A minibinder against a DUF5666 domain-containing protein

The starting design is a 78-residue minibinder that lies along the edge of a target sheet. The target is a DUF5666 domain-containing protein from a Pseudomonadota bacterium.

Target sequence: MFILKKHFIKIVLLSLCGMLIFTNTSFAEENDSFELNATIMKIDLGNKMMVVAEKDIHLLIKNVKGKMHWQTIFRDAKGNTISPNTLKLRDRVLVQIEEESSGKLIALEVQKVK

Starting design: DFFFFFFNFFNNFNFRRFFRLIGRRRRRRRSRRFRRFRRLLRRFYDEDGRLAPGVSFSYRGGSPELAEAFLDYLRELA

The two are predicted to dock like this:
Amino acid sequence: MFILKKHFIKIVLLSLCGMLIFTNTSFAEENDSFELNATIMKIDLGNKMMVVAEKDIHLLIKNVKGKMHWQTIFRDAKGNTISPNTLKLRDRVLVQIEEESSGKLIALEVQKVK
Amino acid sequence: DFFFFFFNFFNNFNFRRFFRLIGRRRRRRRSRRFRRFRRLLRRFYDEDGRLAPGVSFSYRGGSPELAEAFLDYLRELA
Repeated sequence: MFILKKHFIKIVLLSLCGMLIFTNTSFAEENDSFELNATIMKIDLGNKMMVVAEKDIHLLIKNVKGKMHWQTIFRDAKGNTISPNTLKLRDRVLVQIEEESSGKLIALEVQKVK
Repeated sequence: DFFFFFFNFFNNFNFRRFFRLIGRRRRRRRSRRFRRFRRLLRRFYDEDGRLAPGVSFSYRGGSPELAEAFLDYLRELA
């Protein structure tokens, strides 16, 4: 009685743990990021782009309730959120980038470095 | 003992096919991730494995496989 019940409980727990471990592994693989440390060579907020490390990096913008909000996060060296209008040519930045399926490079976050 | 109970308990369910599908999906995700990662590296590193002056590029994640792939790619360029 107890031995059979104990084995059944162990089998159920093992199956649940196996599913959780597999899910966590897949989730961890999807959370990778790539950082680019370079100076701004060009910035064009009107065209939602900047040039960093000689590559075109697209900035994300979203329409929320009729207003355009930058989806790309911009931060100063202290980590405070700032307006992208404060970014200047030759500022050194850390850019978190991702490649879209189209081949475009997008900026998830741009942080000033000193 | 656990293997015998697990195998017998789910014998009518095709666990081999189920685990093959999960493994195939995991391998396909890894392969696409590696190809995308290599494509990204080729965009930033030149033929000699160097970045433009004043540029650094880094990987930030918990995947040892991608970290090894990054190092392997740099060794191939050298």

The binder's second strand pairs backbone to backbone with target Ser33, Glu35 and Asn37. Its second helix covers target Phe34 and Leu36, with arginines reaching nearby acidic residues. Every structure and outcome here is computed, with nothing measured in a lab.

1. What does R43H do? Binder Arg43 forms a salt bridge with target Glu99, hydrogen-bonds to Lys55 and Gly103, and rests on Leu105. Prediction: Binding is about unchanged. The mutant cannot be placed reliably on the target, so contacts offer no explanation. The starting design remains the running best.

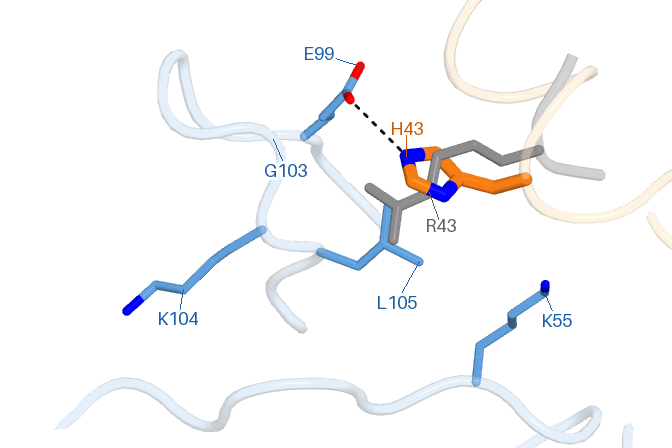
R43H near target Lys55, Glu99, Gly103 and Leu105, with the old side chain gray, the new one orange and target residues blue. Dashes in these pictures mark polar contacts in a single prediction; the discussion ignores those that don't recur across predictions.

2. What about F10D, in a binder loop where Phe10 has no steady target contact? Prediction: The mutant is predicted to bind far better and becomes the running best. Asp10 makes no steady contact either, but the pose shifts. Binder Phe2 reaches target Ala28 and Phe57 reaches Leu36, while a few contacts lapse, including binder Phe44 with target Ile97. The benefit is probably indirect, perhaps because aspartate suits a loop better than an oily ring does.

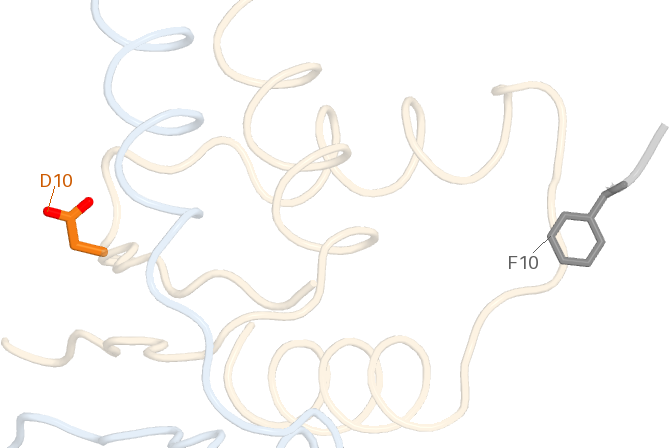
F10D, with the old binder laid onto the new pose and no target residue close enough to draw.

3. How does R43H fare with Asp10 in place? Binder Arg43 still touches target Lys55, Glu99, Gly103 and Leu105. Prediction: The predicted effect is neutral, and Arg43 stays. His43 keeps the Lys55 and Leu105 contacts, loses Gly103, and trades the Glu99 salt bridge for a hydrogen bond. A full positive charge seems dispensable here.

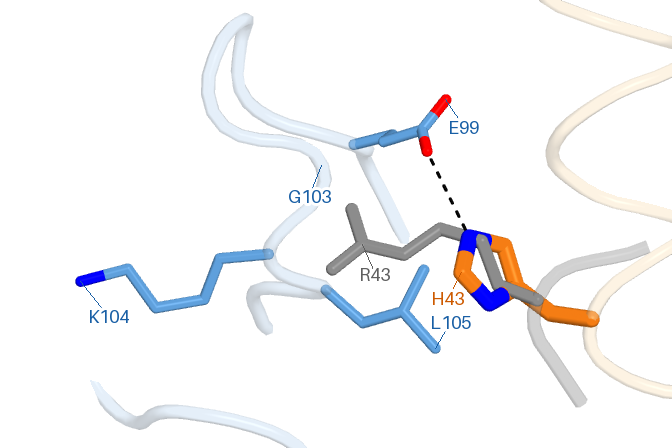
R43H beside target Glu99, Gly103 and Leu105.

4. What follows from L71F, in the binder's third helix, where Leu71 has no steady target contact? Prediction: Binding is much the same, and the change is not kept. The pose shifts, Phe71 meets target Leu13, and binder Phe57 adds Glu35. The new hydrophobic contact apparently contributes little.

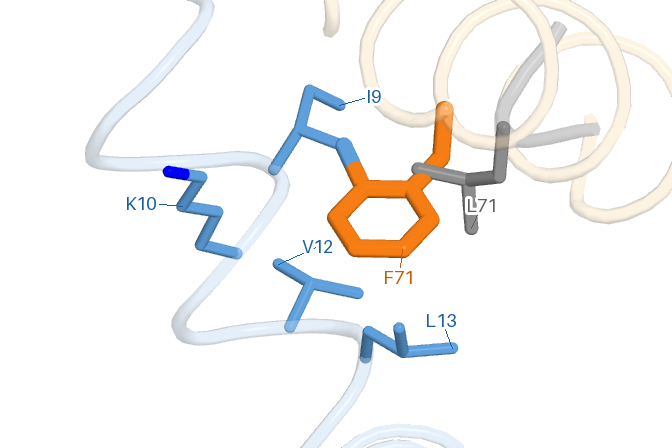
L71F with target Ile9, Lys10, Val12 and Leu13.

5. What happens with F2L/S56E/F57Y? Binder Phe2 touches target Ala28. In the second strand, Ser56 pairs with target Asn37, and Phe57 lies against target Phe34 and Leu36. Prediction: This mutant is predicted to bind far worse and has no dependable pose. A new charge and a hydroxyl may disturb the strand pairing and its hydrophobic packing, but the three changes cannot be separated.

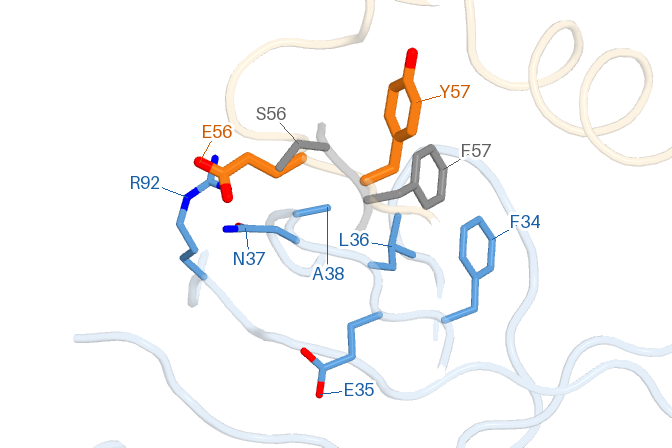
F57Y and S56E laid onto the earlier pose, near target Phe34, Glu35, Leu36 and Asn37.

6. How does V55F fare? Binder Val55, in the loop before the pairing strand, touches target Ala53. Prediction: The predicted effect is negative. Phe55 reaches target Leu36 and Ala38 as well, but the pose shifts. Binder Phe44 leaves target Ala53 and Leu105 for Ile97, and Leu40 loses Glu99. The larger ring probably crowds the neighboring helix out of position.

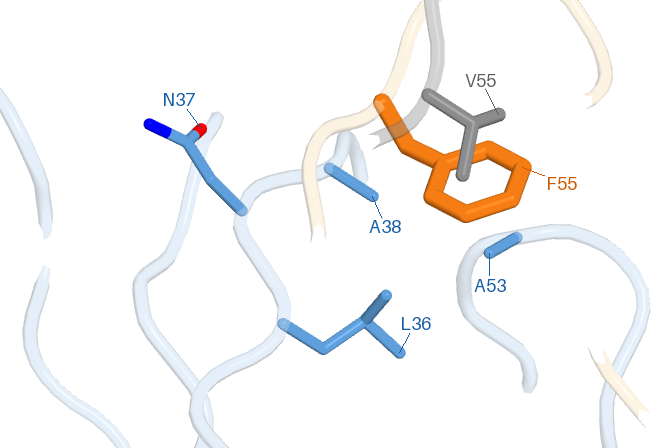
V55F with target Leu36, Asn37, Ala38 and Ala53, the old binder laid onto the new pose.

7. What does L41Y do, given that binder Leu41 in the second helix sits against target Phe34? Prediction: The mutant is predicted to bind worse. Tyr41 finds no steady contact. Binder Arg36 picks up target Phe34, but Phe57 loses Leu36, among other rearrangements. A bulky ring with a polar tip seems to fit this hydrophobic spot less well than leucine.

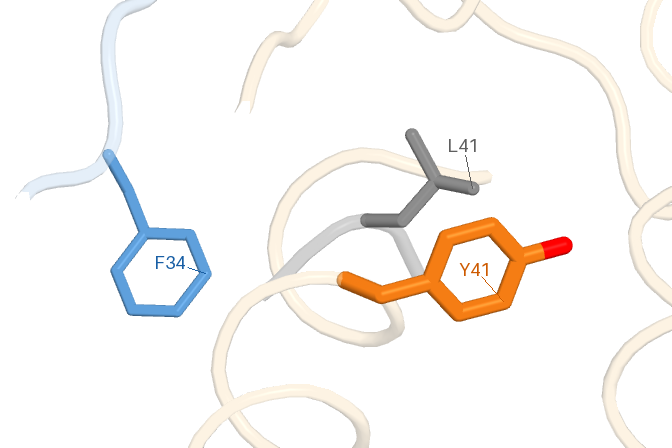
L41Y beside target Phe34.

8. What about D1Q/G23R/S58T? Binder Asp1 grazes target Thr25, Gly23 in the first helix has no steady contact, and Ser58 pairs with target Glu35. Prediction: The predicted effect is negligible, and the running best stands. Gln1 and Arg23 make no steady contacts, and Thr58 preserves the pairing. That bond uses the backbone, which likely explains why a similar side chain serves.

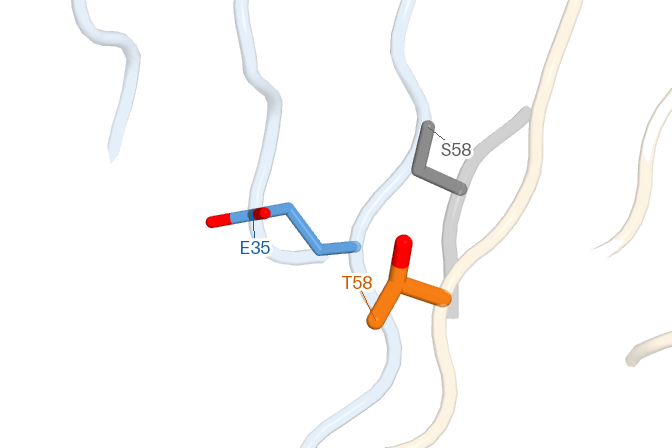
S58T beside target Glu35.

9. What comes of F2S/L40R/S56Q? Binder Phe2 touches target Ala28, Leu40 lies against target Phe34 and Glu99, and Ser56 pairs with Asn37. Prediction: Binding is predicted to be worse. In a shifted pose, Ser2 only brushes target Phe22 and Thr23, Arg40 keeps Phe34 but not Glu99, and Gln56 still pairs. Binder Arg36 loses its salt bridge to target Glu98. Placing a charge against the hydrophobic patch is one plausible cost, though no change is isolated.

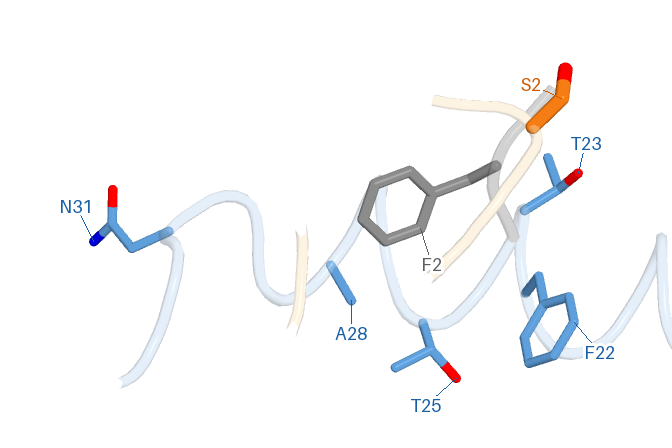
F2S with target Phe22, Thr23, Thr25, Ala28 and Asn31.

10. How does F2W/F37R/S56E fare? Binder Phe2, Phe37 and Ser56 contact target Ala28, Phe34 and Asn37, respectively. Prediction: The predicted effect is strongly negative, and no reliable pose emerges. Arginine replaces a ring that covered target Phe34, which may be costly. S56E is also suspect, since mutant 5 shares it, but it is never tried alone.

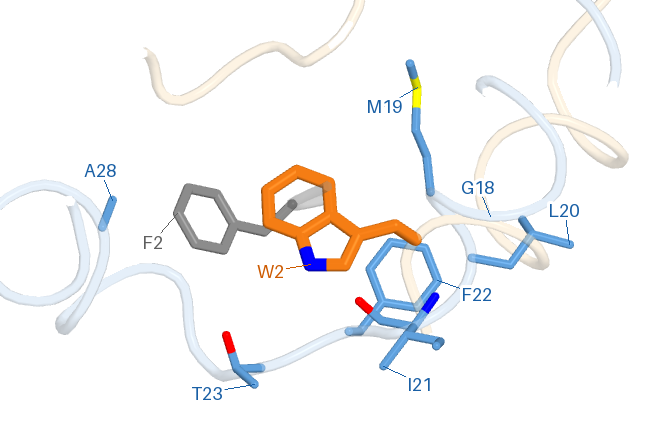
F2W laid onto the earlier pose, near target Leu20, Phe22, Thr23 and Ala28.

11. What does R43Q/F44W/R60K do? Binder Arg43 contacts target Lys55, Glu99, Gly103 and Leu105. Phe44 nestles among target Phe34, Leu36, Ala53, Lys55 and Leu105, and Arg60 pairs with Ser33. Prediction: The mutant is predicted to bind worse. The pose shifts, Gln43 loses Glu99 and Gly103, Trp44 loses target Phe34, and Lys60 keeps the pairing. Histidine at 43 still bonds to Glu99 in mutant 3, so losing that link may matter, as may tryptophan's bulk.

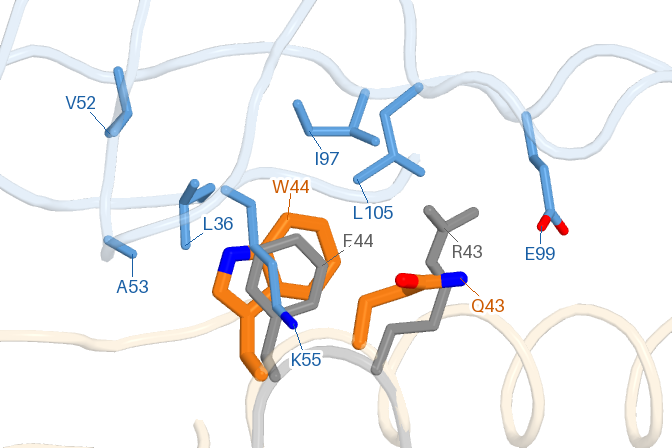
F44W and R43Q among target Leu36, Ala53, Lys55, Glu99 and Leu105.

12. What about F2Y alone, where binder Phe2 touches target Ala28? Prediction: Binding is essentially level, so Phe2 stays. Tyr2 holds on to Ala28 and adds target Thr25. This loop position seems to have room for a hydroxyl without profiting from it.

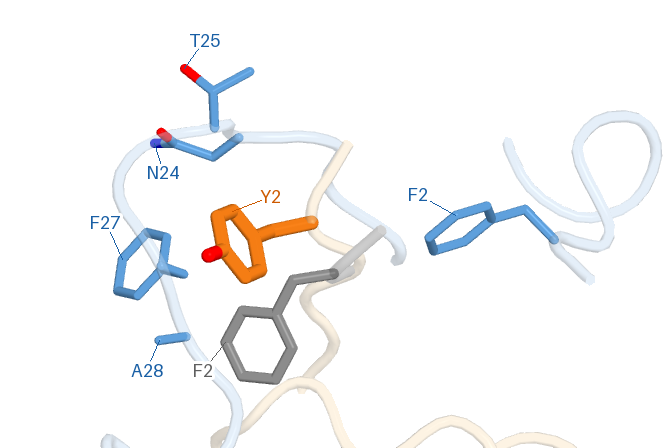
F2Y near target Thr25 and Ala28, the old binder laid onto the new pose.

13. What happens with R26F/L40I/F57I? Binder Arg26, in the first helix, has no steady contact. Leu40 touches target Phe34 and Glu99, and Phe57 touches target Phe34 and Leu36. Prediction: The predicted effect is positive, and this mutant becomes the running best. Phe26 has no steady contact, Ile40 keeps only Phe34, and Ile57 keeps only Leu36. Binder Val55 regains target Ala38, while Phe44 loses Ala53. The contacts do not explain the gain. Isoleucine's preference for strands may help at 57, but credit belongs to the set.

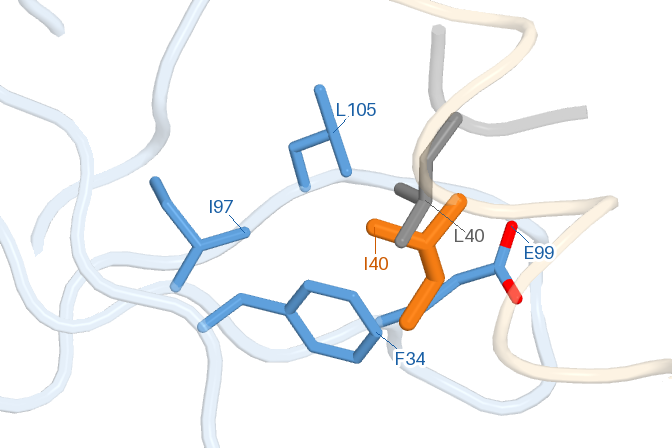
L40I with target Phe34, Ile97, Glu99 and Leu105.

14. How does F5W/R39W/L71M fare? In the running best, binder Phe5 in the first strand lies against target Leu20 and Phe22, Arg39 forms a salt bridge with Glu99, and Leu71 touches Leu20. Prediction: It is predicted to bind far worse. Trp5 and Met71 have no steady contacts, and Trp39 only skims Glu99. Losing both hydrophobic packing and a charge pair probably explains the drop, in unknown shares.

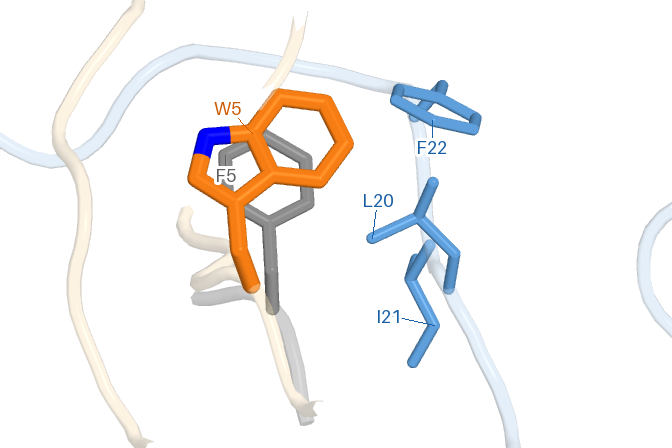
F5W beside target Leu20, Ile21 and Phe22.

15. What does F34L/R43H/G62E do? The binder's own Phe34, in the second helix, has no steady target contact. Arg43 contacts target Lys55, Glu99, Gly103 and Leu105, and loop residue Gly62 grazes target Asp32. Prediction: The predicted effect is strongly negative. The pose shifts, Leu34 stays out of contact, His43 bonds as in mutant 3, and Glu62 grazes Asp32. Since R43H alone is neutral in earlier designs, suspicion falls on the other changes. Glu62 may repel Asp32 or stiffen the loop, and Leu34 may alter the binder's core.

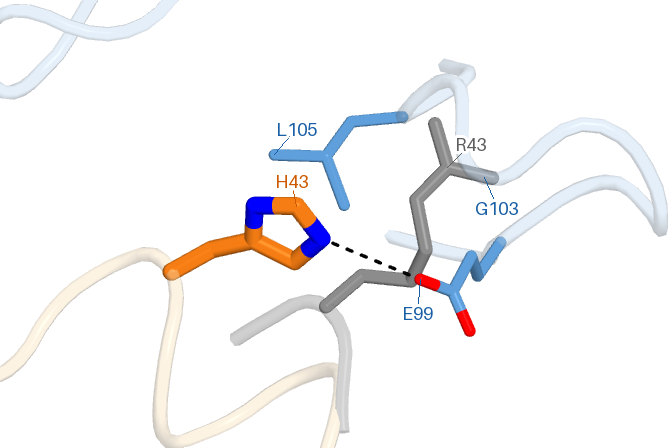
R43H with target Glu99, Gly103 and Leu105, the old binder laid onto the new pose.

16. What comes of R33Y/R36P/I57D? Binder Arg33 touches target Glu29 and forms a salt bridge with Asp32. Arg36 touches target Phe34 and forms one with Glu98, and Ile57 rests on Leu36. Prediction: The mutant is predicted to bind far worse, with no trustworthy pose. Removing two charge partners, putting proline in a helix and setting aspartate against a leucine could each contribute.

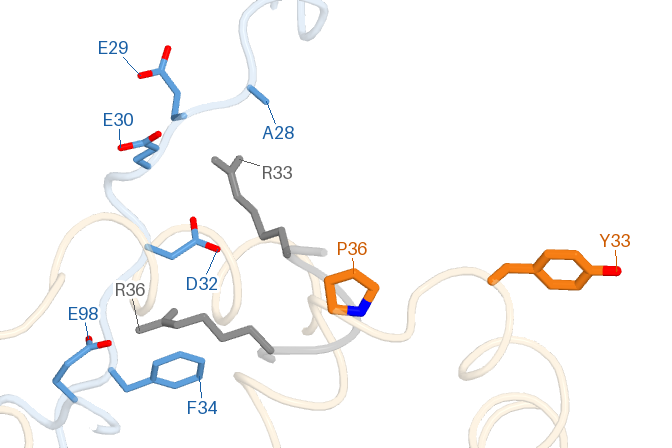
R33Y and R36P laid onto the earlier pose, near target Glu29, Asp32, Phe34 and Glu98.

The best design overall is mutant 13, which carries F10D/R26F/L40I/F57I. It has a confidently modelled interface and is predicted to bind far better than the start.

Final design: DFFFFFFNFDNNFNFRRFFRLIGRRFRRRRSRRFRRFRRILRRFYDEDGRLAPGVSISYRGGSPELAEAFLDYLRELA

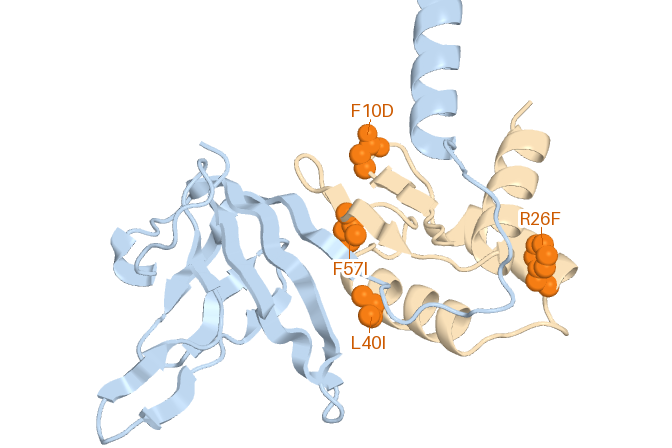
The final complex, target pale blue and binder pale orange, with side chains that differ from the start as orange spheres.

What does this target want from a binder? The predictions favor a strand that pairs with target Ser33, Glu35 and Asn37 through binder positions 60, 58 and 56, with serine or threonine at 58. Beside it they favor well-fitted hydrophobic side chains: binder Phe37, Ile40, Leu41 and Tyr59 over target Phe34, and Phe44 and Ile57 over target Leu36. Binder Phe5, Phe7 and Leu71 cover a second patch around target Leu20.

At the rim, the favored design sets binder Arg33, Arg36 and Arg39 against target Asp32, Glu98 and Glu99, and position 43 accepts arginine or histidine. Away from the interface, the predictions strongly prefer aspartate to phenylalanine at binder position 10.

They disfavor tyrosine at binder position 41 and phenylalanine at 55. On weaker evidence from combined changes, they also argue against charges at 37, 40 and 57, glutamate at 56 or 62, tryptophan at 5, 39 or 44, and proline in the second helix.